Editing a nanobody against a Haemophilus pittmaniae UPF0250 protein

Target, UPF0250 protein HMPREF9952_0191: MATQQDYEKLKELMEFPTQLTFKVAGVNRENLAQDLISVVQRYVPGDYIPKEKRSSKGSYNSVSIDVLVNNFEQVETLYKELAKVDGVKMVI

Starting nanobody: EVQLVESGGGLVQAGGSLGLSCSASGLTFGLAFMGWYRQAPGKQREFVARILPQGKTDYADTVKGRFTISRDNAKNTVYLQMNSLKPEDTAVYYCSSLTFNRRSYWGQGTLVTVSS

Predicted structure:
Amino acid sequence: MATQQDYEKLKELMEFPTQLTFKVAGVNRENLAQDLISVVQRYVPGDYIPKEKRSSKGSYNSVSIDVLVNNFEQVETLYKELAKVDGVKMVI
Amino acid sequence: EVQLVESGGGLVQAGGSLGLSCSASGLTFGLAFMGWYRQAPGKQREFVARILPQGKTDYADTVKGRFTISRDNAKNTVYLQMNSLKPEDTAVYYCSSLTFNRRSYWGQGTLVTVSS
Repeated sequence: MATQQDYEKLKELMEFPTQLTFKVAGVNRENLAQDLISVVQRYVPGDYIPKEKRSSKGSYNSVSIDVLVNNFEQVETLYKELAKVDGVKMVI
Repeated sequence: EVQLVESGGGLVQAGGSLGLSCSASGLTFGLAFMGWYRQAPGKQREFVARILPQGKTDYADTVKGRFTISRDNAKNTVYLQMNSLKPEDTAVYYCSSLTFNRRSYWGQGTLVTVSS
């Protein structure tokens, strides 16, 4: 039961600018964090220091990026575009 | 696969209190809008409370001052503390989630019965 009215109400309720943490789970590959930062910088220019954690078995990497977003559209765009980066399994 | 599982429903006397919880899995909890809705017999499902990723809360007028929504991101759990319960609060309570990709998810519901 998706309700577009609920989504529009949430857009009205969110206040910007706001700090949000985008956490991405993906395969453990070279340059995953750098590729994710490049996506963030395209839509929200700035300097970013990612936090990386490997899974206990080392097959996955979790990358966290704190972003000061200025509007709802930036959040939607980052949520969508980070998920498209090669090797990403999900935005957490 | 996203799953929302409510618990804590039951029978309670008017004026009493009851706490509901909702465990979430398979979604980006820290970026999720979480909420509670309820449906009384013969009525439409109605909004009760919501909590934004930033922590901001919003309540239906009929529950303000009596109900409190909260979230624990470490446990992927959202709570609804219901105080000063009235017979009119009798309903099936549903946990809901809405994410920035415009997808919404619902739990199966937990029954709350408030006796007079």

The target site combines helices (Y7, L10, K11, L13, F72, V75, Y79), strands (T18, L20 to K23, V91) and loops (M14, E15, I92). Numbering runs sequentially along each chain, without an antibody scheme. All structures and outcomes are computed, by comparing predicted interfaces, and none is measured. Each step edits the working design, the best binder so far, and is compared with it.

1. Binder F33 (CDR1) and F100 (CDR3) share target M14 and F72, while Q54 (CDR2) hydrogen-bonds to target T18 and the E15 backbone. How does F33Y+Q54I+F100V alter recognition? Predicted recognition worsens greatly, and the starting design stays. No reliable complex emerges. Lost hydrogen bonds or disturbed hydrophobic packing could be responsible, but the edits cannot be separated.

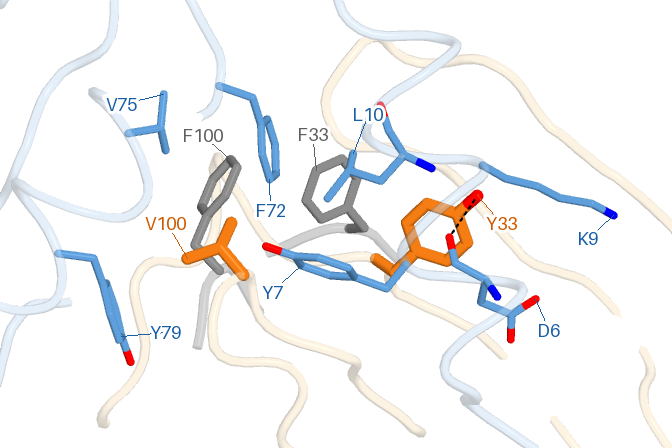
F100V and F33Y with target Y7, L10, F72 and Y79, showing old side chains in gray, new ones in orange and target residues in blue. The close-ups each come from a single predicted structure, whose polar contacts are dashed; only those that persist from model to model count as bonds in the text.

2. Binder L52 in CDR2 rests against target L13 and M14. Does L52Y raise, lower or preserve binding? It lowers predicted binding and is dropped. The tyrosine meets target L10 instead, and binder F33, D58 and L98 lose packing. The ring probably fits poorly where leucine sits comfortably.

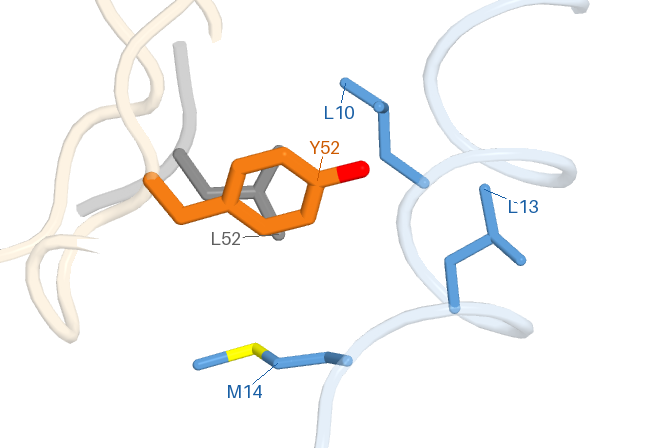
L52Y with target L10, L13 and M14.

3. Binder L52 touches target L13 and M14, F100 touches target M14, F72, V75 and Y79, and R102 (CDR3) forms salt bridges with target E8 and E76. Would L52S+F100Y+R102I leave binding unaffected? No, predicted binding falls steeply, and the edits are discarded. The binder has no dependable placement. Adding hydroxyls to hydrophobic contacts while removing a charge may be too disruptive.

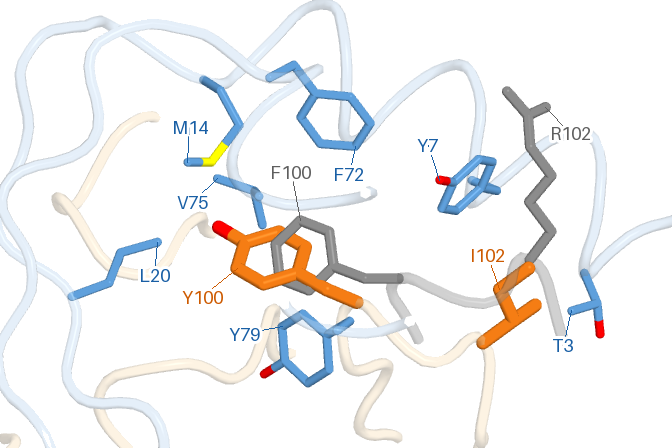
F100Y and R102I with target Y7, M14, F72, V75 and Y79.

4. Binder L31 in CDR1 lies against target L20, F22 and Y79. Is L31W worth making for tighter binding? No, it is predicted to bind worse, so leucine stays. Tryptophan hydrogen-bonds to the target T21 backbone and touches target T21, Y79 and I92, but leaves L20 and F22. Binder T28 and K56 also lose hydrogen bonds. The large ring seems unable to occupy leucine's niche.

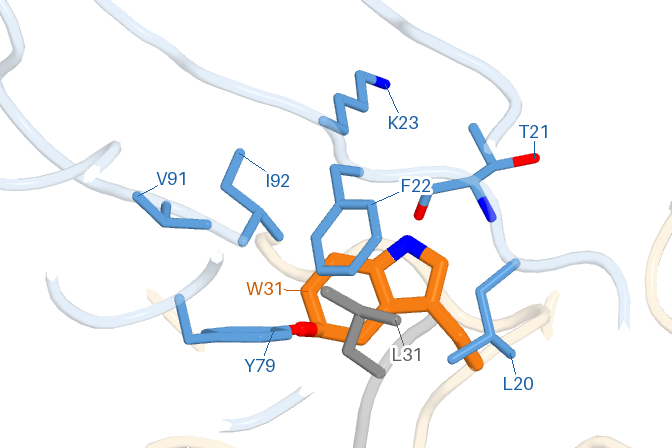
L31W with target L20, T21, F22, Y79 and I92.

5. Besides its salt bridges, binder R102 hydrogen-bonds to target Q4, leans on Y7 and sits near the like-charged K11. How does R102F rate? It is predicted to be very harmful and is rejected. No convincing binding arrangement remains. A rigid, nonpolar ring probably suits these charged surroundings poorly.

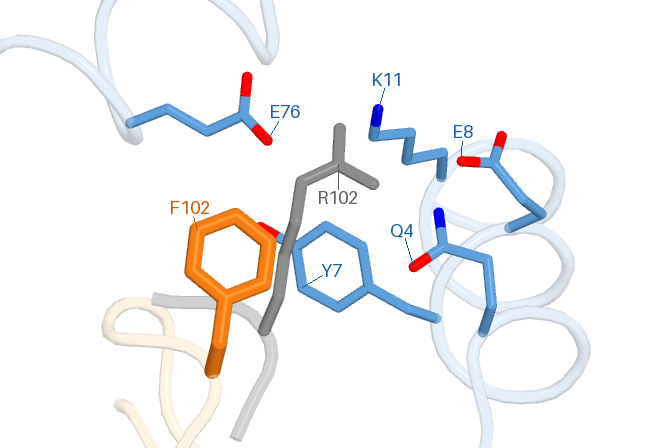
R102F with target Q4, Y7, E8, K11 and E76.

6. Binder T28 (CDR1) hydrogen-bonds to target Y79 and the V91 backbone. In CDR3, L98 touches target D6, Y7 and L10, and N101 touches target Y79. Does the binder attach better after T28F+L98V+N101D? Yes, it is predicted to, and this becomes the working design. F28 trades the hydrogen bonds for packing against target K23 and I92, V98 touches target A2, Y7 and L10, and D101 stays on target Y79. Binder R50 also reaches target L10. The fit may be better overall, but no single edit can take the credit.

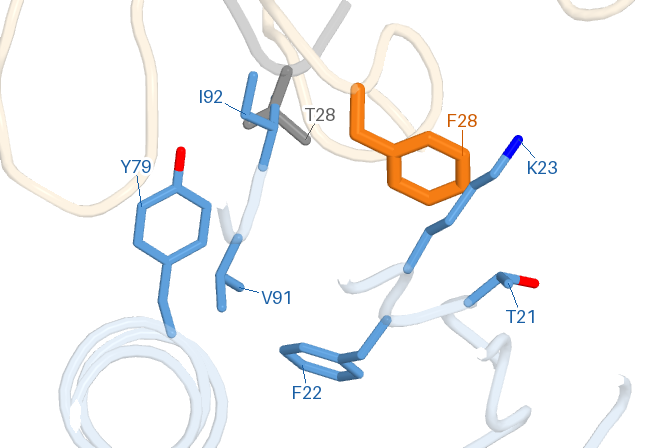
T28F with target K23, Y79, V91 and I92.

7. Binder D101 sits against target Y79. How does D101E change recognition? Predicted recognition is far worse, so aspartate stays. Glutamate still touches target Y79, and binder F28 loses target K23, which hardly explains so large a fall. Since the charge is the same, side-chain length may matter here.

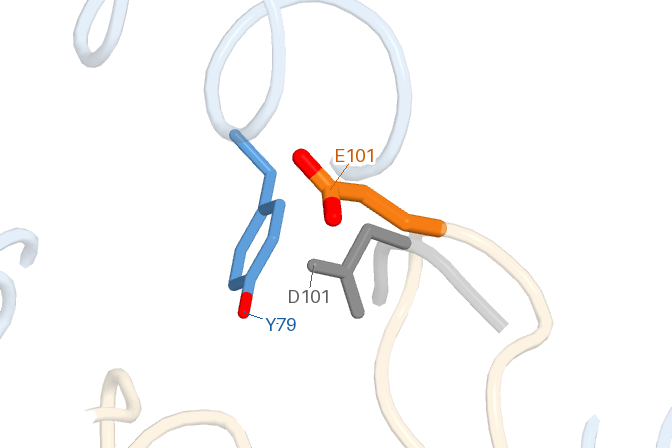
D101E with target Y79.

8. Binder F33 touches target L10 and M14, R102 engages target Q4, Y7 and E76, and S104 (CDR3) hydrogen-bonds to the backbone of target M1 and A2. Does F33Y+R102G+S104E raise, lower or preserve binding? It lowers predicted binding and is set aside. Y33 and E104 hydrogen-bond to the backbone of target L10 and Q5 respectively, but G102 only grazes target Y7. The new bonds apparently cannot repay what is lost.

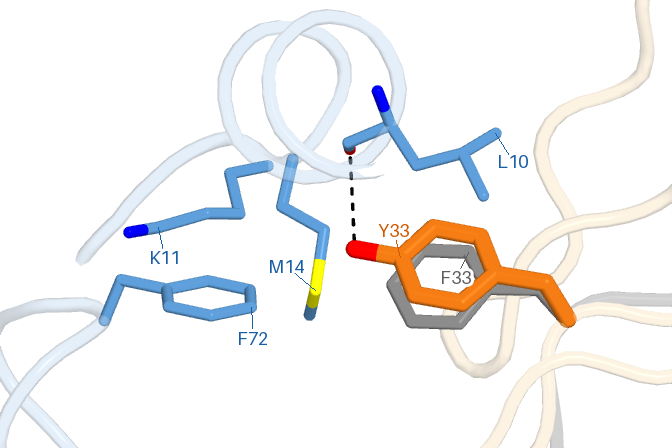
F33Y with target L10, K11, M14 and F72.

9. Binder F28 touches target K23 and I92, G30 (CDR1) has no lasting contact, and R102 engages target Q4, Y7 and E76. Would F28T+G30N+R102K leave binding unaffected? No, predicted binding rises, and all three edits are kept. T28 regains its hydrogen bond to the target V91 backbone, N30 bonds to the target T21 backbone, and binder F33 recovers target F72. K102 keeps only target Y7. Small polar side chains plausibly suit the exposed strand backbone, though their contribution is not isolated.

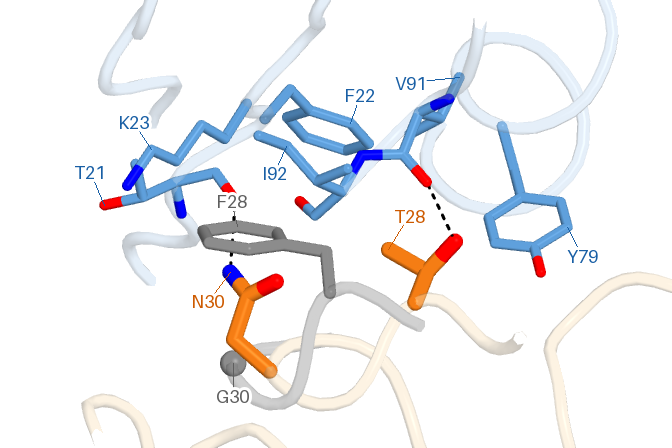
F28T and G30N with target T21, K23, Y79, V91 and I92.

10. Binder T28 bonds to the target V91 backbone, F33 covers target L10, M14 and F72, and R103 (CDR3) brushes target A2. Is T28A+F33V+R103S worth making? No, it is expected to bind worse and is dropped. A28 still packs but lacks the bonding hydroxyl, V33 meets only target D6 and L10, and S103 makes no stable contact. The smaller side chains probably leave the interface underfilled.

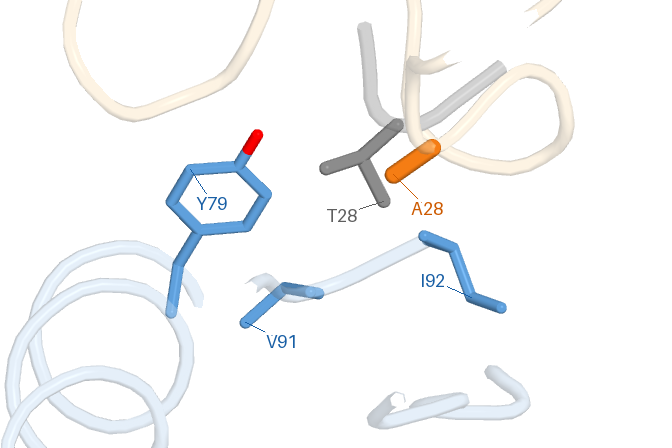
T28A with target Y79, V91 and I92.

11. Binder L31 touches target L20, F22 and Y79, F33 covers target L10, M14 and F72, and P53 (CDR2) skims target L20. How does L31F+F33I+P53V rate? It is predicted to be harmful, and the working design stands. The binder shifts: F31 loses steady contact, I33 meets target D6 and L10, V53 still only skims target L20, and T28 leaves target V91 and I92. Hydrophobicity alone seems insufficient without the matching shape.

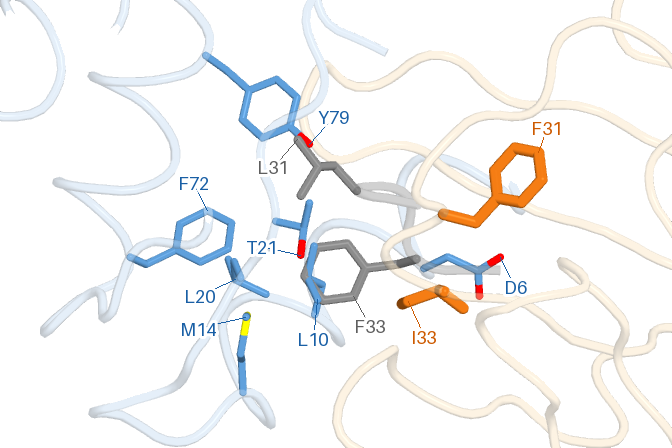
F33I and L31F with target L10, M14, L20, F72 and Y79.

12. Binder N30 bonds to the target T21 backbone, F33 covers target L10, M14 and F72, and T99 (CDR3) lightly touches target Y7 and Y79. Does the binder attach better after N30R+F33L+T99V? No, predicted attachment is much weaker, and none is kept. V99 packs against target Y79, but R30 loses the hydrogen bond and approaches the positive target K23, while L33 leaves target M14 and F72. Repulsion and lost packing may both contribute.

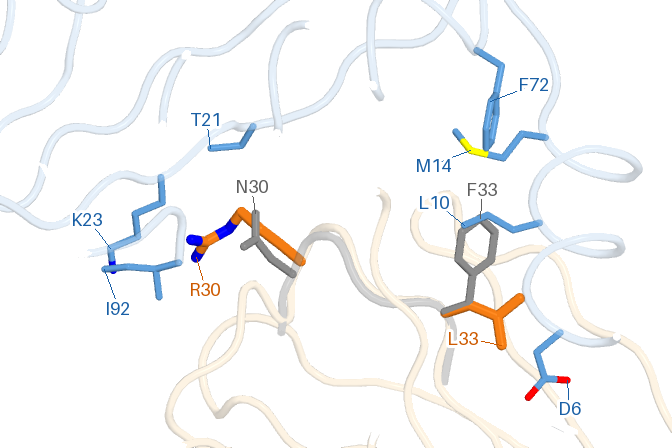
F33L and N30R with target L10, M14, T21, K23 and F72.

13. Binder F100 packs against target M14, F72, V75 and Y79, and its backbone bonds to target Y7. How does F100L alter recognition? Predicted recognition improves, and leucine joins the working design. L100 nestles among target Y7, F72 and Y79. Binder F33, P53 and Q54 gain packing with target K11, M14 and T18 respectively, although N30 loses its hydrogen bond and L31 leaves target Y79. A somewhat smaller hydrophobic side chain may let the neighbouring loops settle closer.

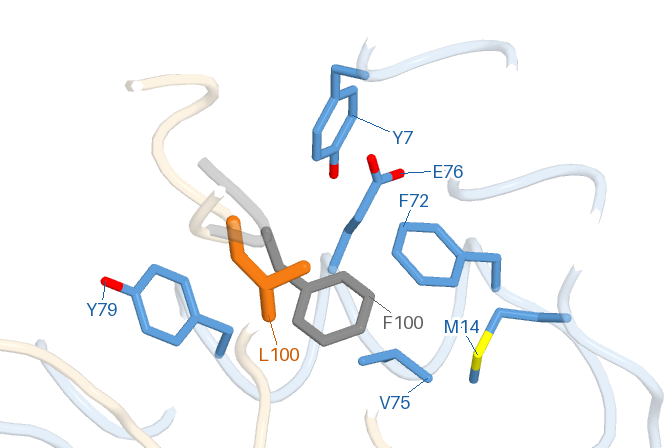
F100L with target Y7, M14, F72, V75 and Y79.

14. Binder V98 touches target Y7 and L10, L100 sits among target Y7, F72 and Y79, and D101 now hydrogen-bonds to target Y79. Does V98S+L100T+D101F raise, lower or preserve binding? It lowers predicted binding sharply and is rejected. S98 makes only faint contact, T100 bonds to target Y7 but leaves F72 and Y79, and F101 lies against target E76, Y79 and K80 without the hydrogen bond. The likely problem is polar groups facing hydrophobic surface, and a ring facing charges.

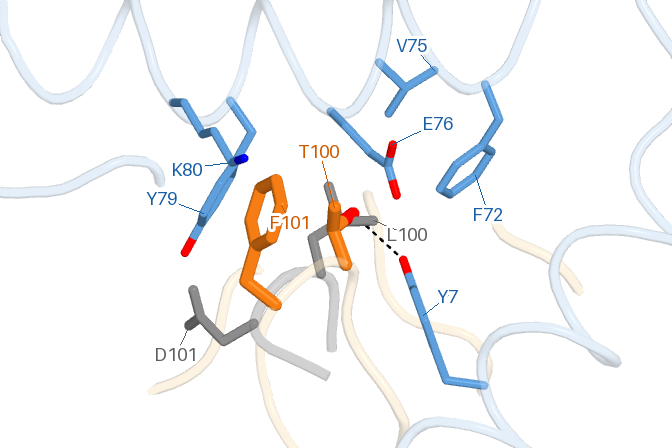
L100T and D101F with target Y7, F72, E76, Y79 and K80.

15. Binder T28 packs against target Y79, V91 and I92 and bonds to the V91 backbone. Would T28D leave binding unaffected? No, predicted binding drops, so threonine stays. Aspartate keeps the packing but loses the bond, and binder D101 leaves target Y79. A negative charge probably sits poorly on this largely nonpolar patch.

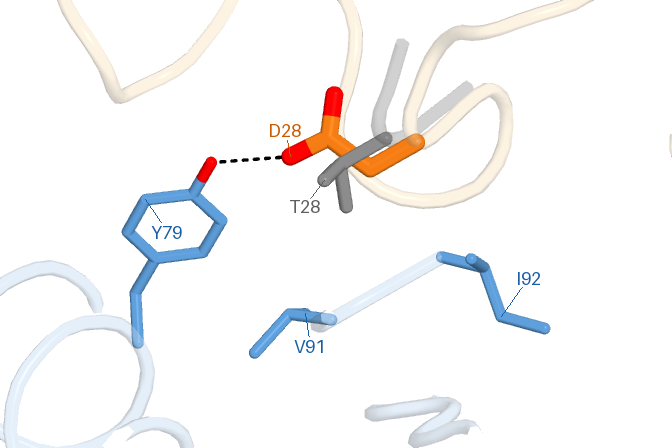
T28D with target Y79, V91 and I92.

16. Binder K102 leans on target Y7. Is K102R worth making? Probably not: predicted binding is about the same, and lysine stays. Arginine adds salt bridges to target E8 and E76 but lies near the positive K11, while binder L100 leaves target Y7 and D101 leaves target Y79. Gains and losses may cancel. This also suggests that the gain in step 9 owes more to the CDR1 edits.

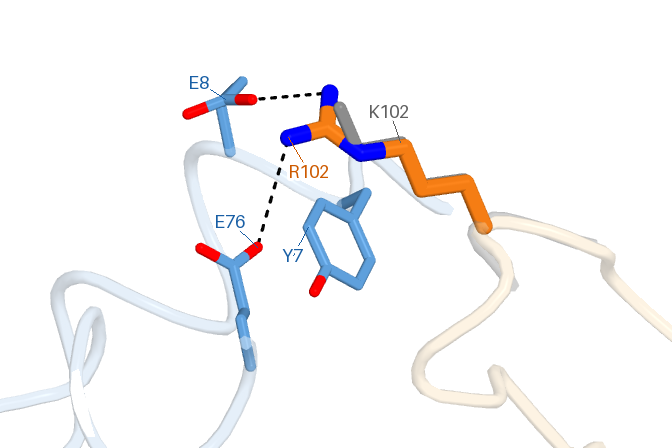
K102R with target Y7, E8 and E76.

17. Binder F33 covers target L10, K11, M14 and F72, K56 (CDR2) pairs with target E15 and bonds to the L13 backbone, and D101 bonds to target Y79. How does F33V+K56P+D101Q rate? It is predicted to be very harmful and is discarded. The binder moves, with V33 meeting only target D6 and L10 and P56 losing steady contact. Q101 bonds to the target V91 backbone, while binder T28 loses that bond. Removing a ring and a salt bridge together may unseat the binder.

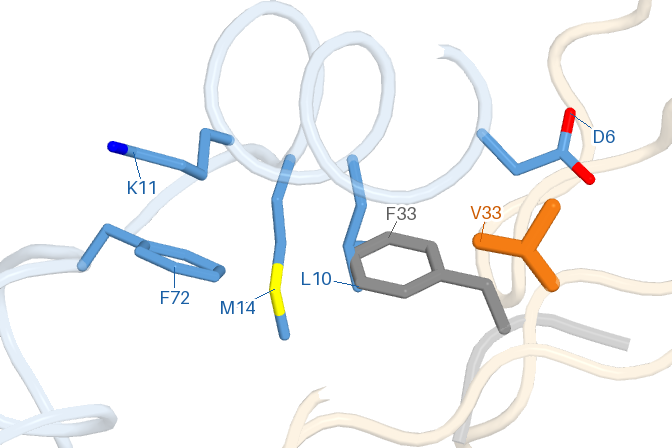
F33V with target D6, L10, K11, M14 and F72.

The best design comes from step 13. It carries G30N+L98V+F100L+N101D+R102K and is predicted to bind far better than the start, with a confidently modelled interface.

Final nanobody: EVQLVESGGGLVQAGGSLGLSCSASGLTFNLAFMGWYRQAPGKQREFVARILPQGKTDYADTVKGRFTISRDNAKNTVYLQMNSLKPEDTAVYYCSSVTLDKRSYWGQGTLVTVSS

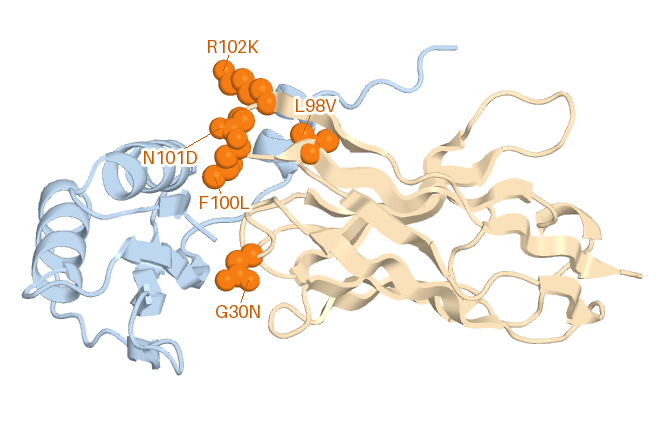
The final complex, with the target in pale blue, the binder in pale orange and side chains that differ from the start as orange spheres.

The predictions favor well-fitted hydrophobic side chains at the centre of this site: binder L31 against target L20 and F22, L52 against target L13 and M14, V98 against target Y7 and L10, and L100 among target Y7, F72 and Y79. They also favor keeping binder F33 over target L10, M14 and F72, although it is only ever replaced alongside other edits.

Around that centre, the favored binder residues are polar: T28 for the target V91 backbone, Q54 and K56 for target T18 and E15, and a short D101 for target Y79. Binder position 102 takes lysine or arginine against target Y7, with no clear reward for added salt bridges. The predictions argue against large rings at binder positions 31, 52 and 102, aspartate at 28 and longer side chains at 101.